Client: The target is a bacterial DUF3795 domain-containing protein, or possibly one domain of it: MTGGIINPTTQNSPKIAYCGLDCHQCGAFIANRDNDDRVRAETAADWSKLFKVTIDPKDVNCTGCKSTDILFNHCRVCEIRKCGMAKGIENCAFCDEFPCATVEGVLKAAPEARENLENCRV

The starting nanobody, numbered sequentially along its chain, is: QVKLEESGGGLVQAGGSLRLSCAASGSTDGLAKVGWFRQAPGKEREFVADINMLRTRTYYADSVKGRFTIYRDNYKNTVYLQMNSLKPEDTAVYYCNAFDMYELEDYWGQGTQVTVSS

Predicted starting complex, target first:
Amino acid sequence: MTGGIINPTTQNSPKIAYCGLDCHQCGAFIANRDNDDRVRAETAADWSKLFKVTIDPKDVNCTGCKSTDILFNHCRVCEIRKCGMAKGIENCAFCDEFPCATVEGVLKAAPEARENLENCRV
Amino acid sequence: QVKLEESGGGLVQAGGSLRLSCAASGSTDGLAKVGWFRQAPGKEREFVADINMLRTRTYYADSVKGRFTIYRDNYKNTVYLQMNSLKPEDTAVYYCNAFDMYELEDYWGQGTQVTVSS
């Protein structure tokens, strides 16, 4: 047997969050990957305001929405992740209610997230 | 409610520069995007540039890349559009736009006229 499928965890594979965002384009993922304190600080400032919480820049780190090492200080994305985990689905594309009101804010704010999820529904 | 106030439009010769300002006030905490659209007479409103707070990134239409720069003053809730190397085809009414991802609402300013003479 030729050994089967290449593990999709390579850095060239898309890393799609539950909400459809590409983690490679996420401020927390980039800040952690590059150890970039400028991106970390900018992301913390934006997300503190957007998610109405205080985010310390040192806590802006992420290895992906589906990993166990995620740092997220935002309620709206957390609600999407919690819903997807509770339903046992890979992401919102696999939900019968897609696109629902819970994810719609993200999809309108980041249209590429909608495209990513729609591509999963082929 | 969000109120957007544009300023900085005007008449300029081709090759010149202008800086547009958009000051946001009111309930601004839910704004995931703030940026600029434009509409020339007889044409559809088109995207110019925005700052995306969910992605902490800026985005530009292909027609303005390299000539326009969008940036912000974090302390003043103001977004700026620096427009360099202006061309007659940049002539339009420029509208500030902001999207609240919780209300699912777009907010628009009244617009500011930019006219580029040849």

What is the site like?

Consultant: It is mostly helical, with hydrophobic target residues (L21, L50, V106, A109) among polar and charged ones (Q25, D46, K49, E112). All structures and binding outcomes here are computed predictions rather than measurements.

Client: The binder's T56, in CDR2, touches target E42 and T43 and hydrogen-bonds to D46. Is T56->P beneficial, detrimental or neutral?

Consultant: Strongly detrimental, by prediction. The mutant has no reliable placement, perhaps because proline constrains the loop and lacks a backbone NH.

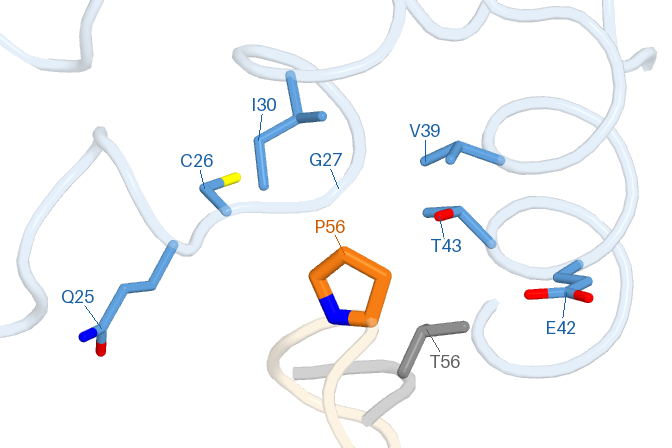
T56->P near target E42 and T43, with the old side chain gray, the new one orange and target residues blue. The close-ups each come from a single predicted structure, whose polar contacts are dashed; some don't hold up in repeat predictions, and the text doesn't count them.

Client: L104, in CDR3, rests against target E104. What's the likely effect of L104->Y?

Consultant: Likely a loss in binding, with no dependable pose. The ring may fit poorly where leucine sits.

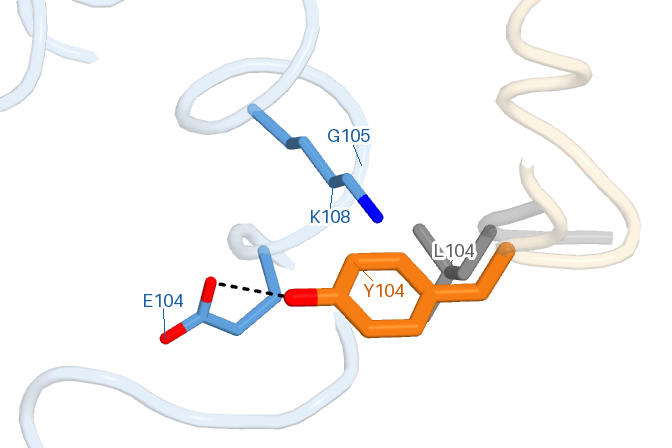
L104->Y beside target E104, G105 and K108.

Client: If L104->N were the only change at that contact, would binding stay the same?

Consultant: No, predicted binding decreases, and the pose is again uncertain. With larger and smaller polar replacements both losing, leucine's aliphatic shape may matter.

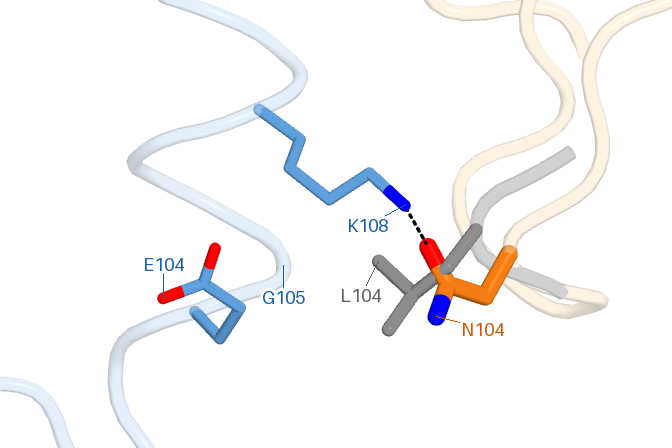
L104->N beside target E104, G105 and K108.

Client: CDR1's G30 and L31 graze target L50, and CDR2's R57 hydrogen-bonds to target Q25's backbone. How would you label G30->T, L31->I, R57->K and L104->R together?

Consultant: Very detrimental in the prediction, leaving no trustworthy pose. No single substitution can be blamed.

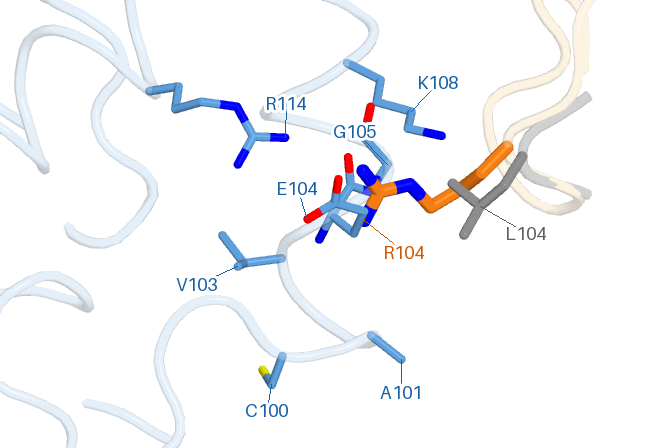
L104->R, laid onto the parent's pose, near target E104 and K108.

Client: Y102, in CDR3, touches target L50 and R76 and hydrogen-bonds to L50's backbone. What should Y102->M do?

Consultant: Likely a gain in binding, so this becomes the parent sequence. M102 meets target F51, binder M101 reaches target A109, and binder G30 gains a backbone bond to target K49, though two CDR2 contacts lapse. Flexible methionine may suit this hydrophobic patch better.

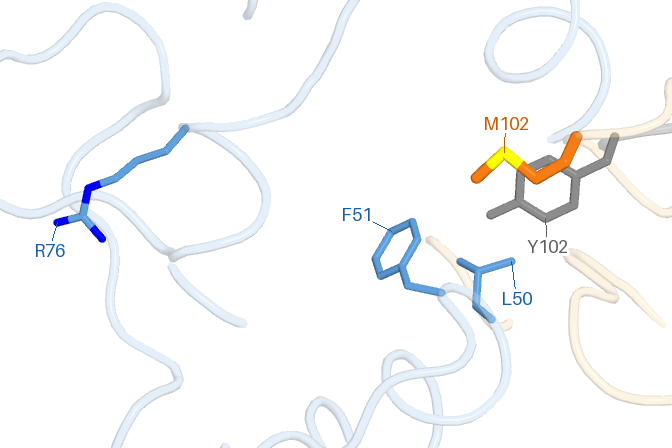
Y102->M near target L50, F51 and R76.

Client: Besides G30's new bond, L54 touches target L21 and L50, R55 forms a salt bridge with target E112, and F99 touches target K108 and A109. Would binding hold with G30->A, L54->G, R55->V and F99->W?

Consultant: No, it is predicted to fall sharply, with no settled pose. Removing a hydrophobic side chain and a charge could both hurt, but neither is isolated.

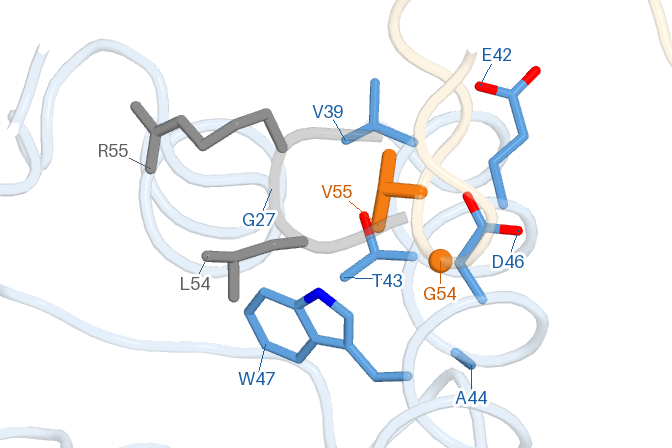
R55->V and L54->G, laid onto the parent's pose, near target T43, D46 and W47.

Client: D29, in CDR1, lies against target K52. Which label fits D29->S?

Consultant: Detrimental, as modelled. Serine still touches K52, but the binder loses G30's bond to target K49 and L54's contact with target L21. Negative charge probably helps beside these lysines.

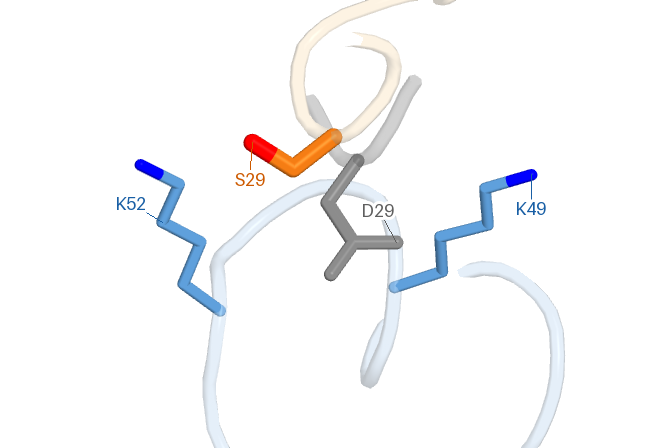
D29->S near target K49 and K52.

Client: And the likely effect of D29->E at that K52 contact?

Consultant: Likely no real change, so the parent sequence stays. Glutamate touches both target lysines and keeps the charge, which fits that explanation.

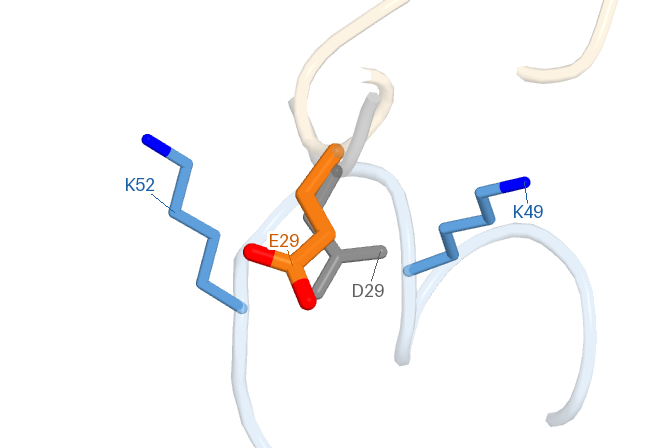
D29->E near target K49 and K52.

Client: Besides bridging to target E112, CDR2's R55 touches L21, Q25 and A110 and hydrogen-bonds to the D22 and Q25 backbones. Would R55->H leave binding unchanged?

Consultant: No, computed binding decreases. Histidine keeps only the L21 and Q25 contacts. Binder R57 takes over the salt bridge, but CDR3 loses target G105 and F51. Arginine's reach and charge seem hard to replace.

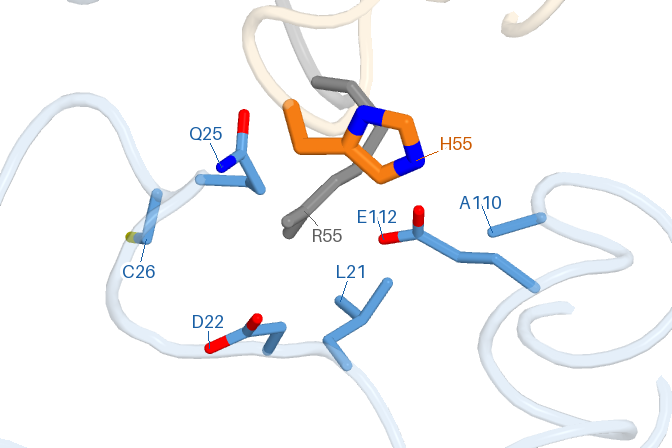
R55->H near target L21, D22, Q25 and E112.

Client: A32, in CDR1, only brushes target L50 and A109. How do you classify A32->G?

Consultant: As severely detrimental in prediction, with no credible placement. Such light contacts don't explain it, though glycine may loosen the loop.

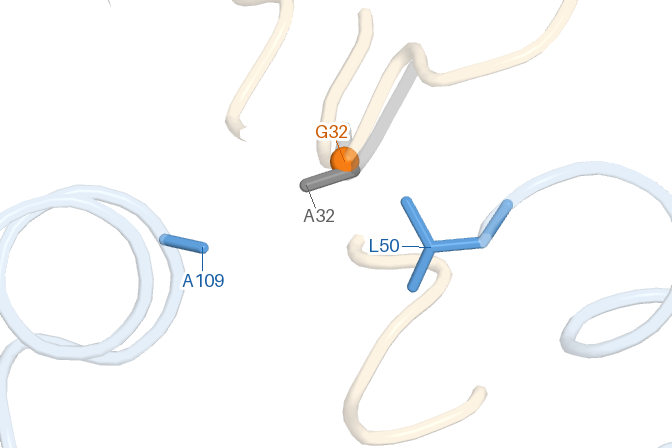
A32->G near target L50 and A109.

Client: N52, in CDR2, hydrogen-bonds to target A109's backbone. What is expected from N52->A?

Consultant: A predicted gain in binding, making this the parent sequence. Alanine just grazes A109, while binder K33 trades its bond to target K108 for contact with P111, and binder T56 forms a backbone bond with target Q25. A smaller residue may let CDR2 settle differently.

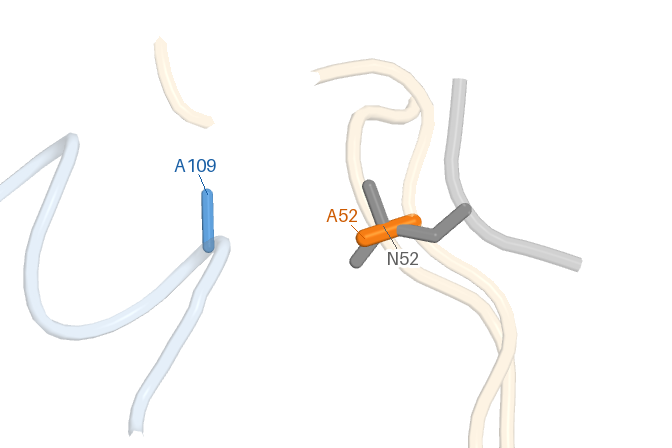
N52->A beside target A109.

Client: Now D29 contacts target K49 and L50, K33 touches target A109 and P111, T56 meets target Q25 and I30, and CDR3's E103 has no lasting contact. Would binding be the same with D29->P, K33->M, T56->G and E103->T?

Consultant: No, it is expected to drop steeply, and the pose becomes unreliable. Proline and glycine could disturb two contacting loops, but the effects can't be separated.

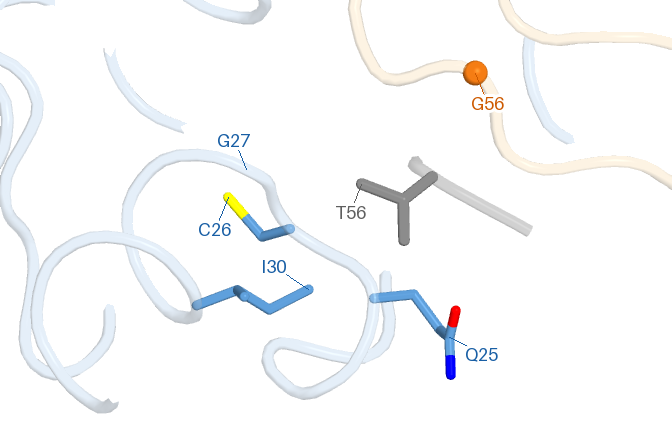
T56->G, laid onto the parent's pose, near target Q25 and I30.

Client: T56 makes several hydrogen bonds to target Q25 and touches I30. What label does T56->I get?

Consultant: Neutral by prediction, so it isn't adopted. Isoleucine keeps the backbone bond and touches target Q25, G27 and I30. Hydrophobic contact may offset the lost hydroxyl.

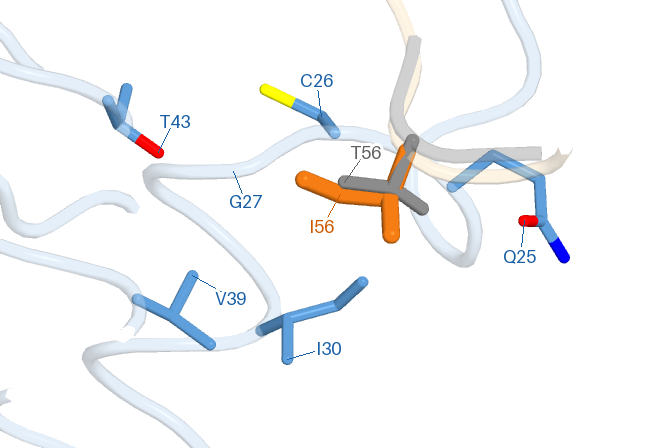
T56->I near target Q25, G27 and I30.

Client: R57 leans on target Q25 and hydrogen-bonds to it through its own backbone. What's the likely effect of R57->N?

Consultant: Likely a large loss in binding, with no convincing pose. The contacts offer little explanation, since asparagine could make the same backbone bond.

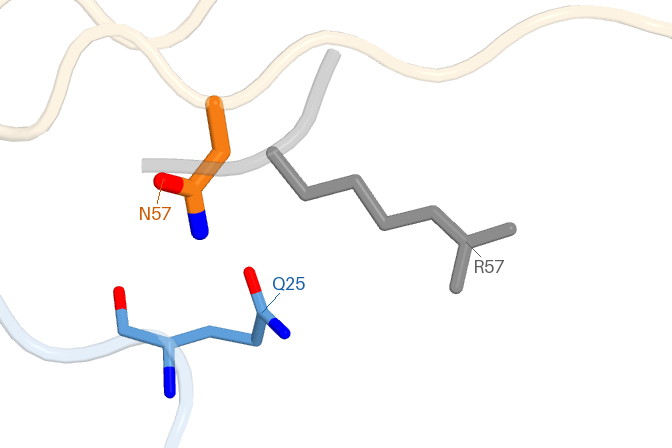
R57->N, laid onto the parent's pose, beside target Q25.

Client: R55 now touches target Q25 and keeps its salt bridge with E112. With R55->P alone, would binding stay the same?

Consultant: No, modelled binding falls a long way, and the placement is doubtful. Proline removes the charge and may distort CDR2.

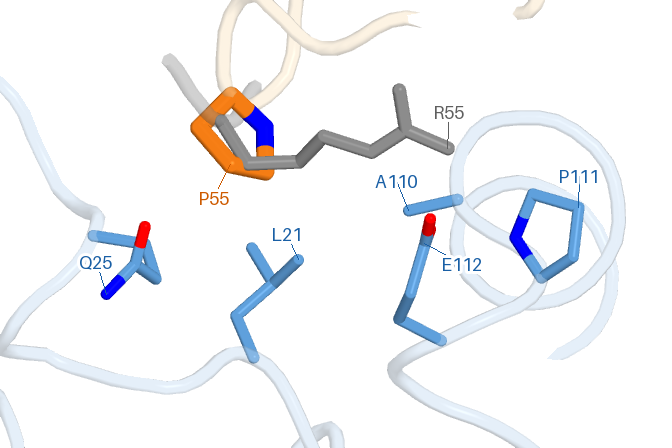
R55->P near target Q25 and E112.

Client: In CDR2, A52 grazes target A109, T56 and R57 engage target Q25, and T58 has no stable contact. How would you label A52->S, T56->I, R57->N and T58->R together?

Consultant: Beneficial, by prediction, and all four carry forward. S52 hydrogen-bonds to target A109's backbone, I56 touches target G27 and I30, N57 rests on target Q25, and R58 skims target E42. Binder L54 exchanges target L50 for A109 and A110, and binder Y59 hydrogen-bonds to Q25. Since T56->I alone is neutral and R57->N alone unfavorable, the gain probably depends on context, and no one substitution earns the credit.

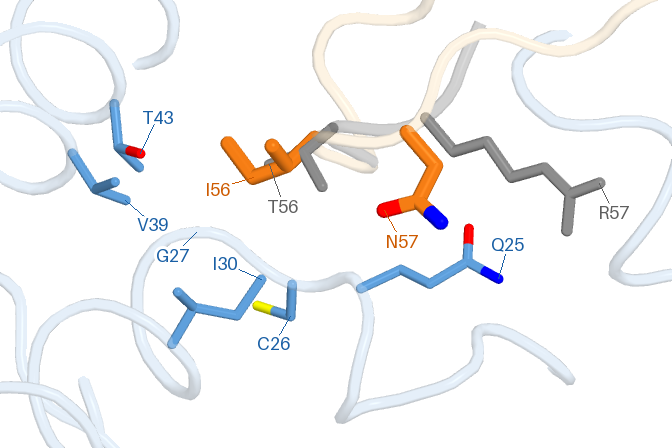
T56->I and R57->N near target Q25, G27 and I30.

Client: Which design is best overall?

Consultant: That mutant, which carries N52->S, T56->I, R57->N, T58->R and Y102->M. It is predicted to bind far better than the start, with a confidently modelled interface: QVKLEESGGGLVQAGGSLRLSCAASGSTDGLAKVGWFRQAPGKEREFVADISMLRINRYYADSVKGRFTIYRDNYKNTVYLQMNSLKPEDTAVYYCNAFDMMELEDYWGQGTQVTVSS

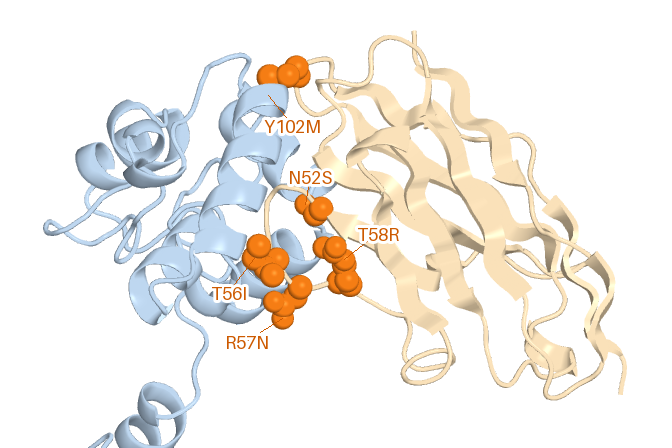
The final complex, with the target pale blue, the binder pale orange and side chains that differ from the start as orange spheres.

Client: So what does this target want from a binder?

Consultant: The predictions favor hydrophobic side chains at binder L54, F99 and M101, covering target L21, L50, V106 and A109. They favor arginine at binder 55 for target E112, while framework R72 pairs with target E42 and D46. Target Q25 takes hydrogen bonds from the backbone of binder 56, where threonine or isoleucine serves, and from binder Y59.

Elsewhere in the binder, they favor a small residue at 52, an acid at 29, alanine at 32, methionine over tyrosine at 102 and leucine at 104. They disfavor proline at 55 or 56, histidine at 55, glycine at 32, tyrosine or asparagine at 104, and R57->N without its accompanying substitutions.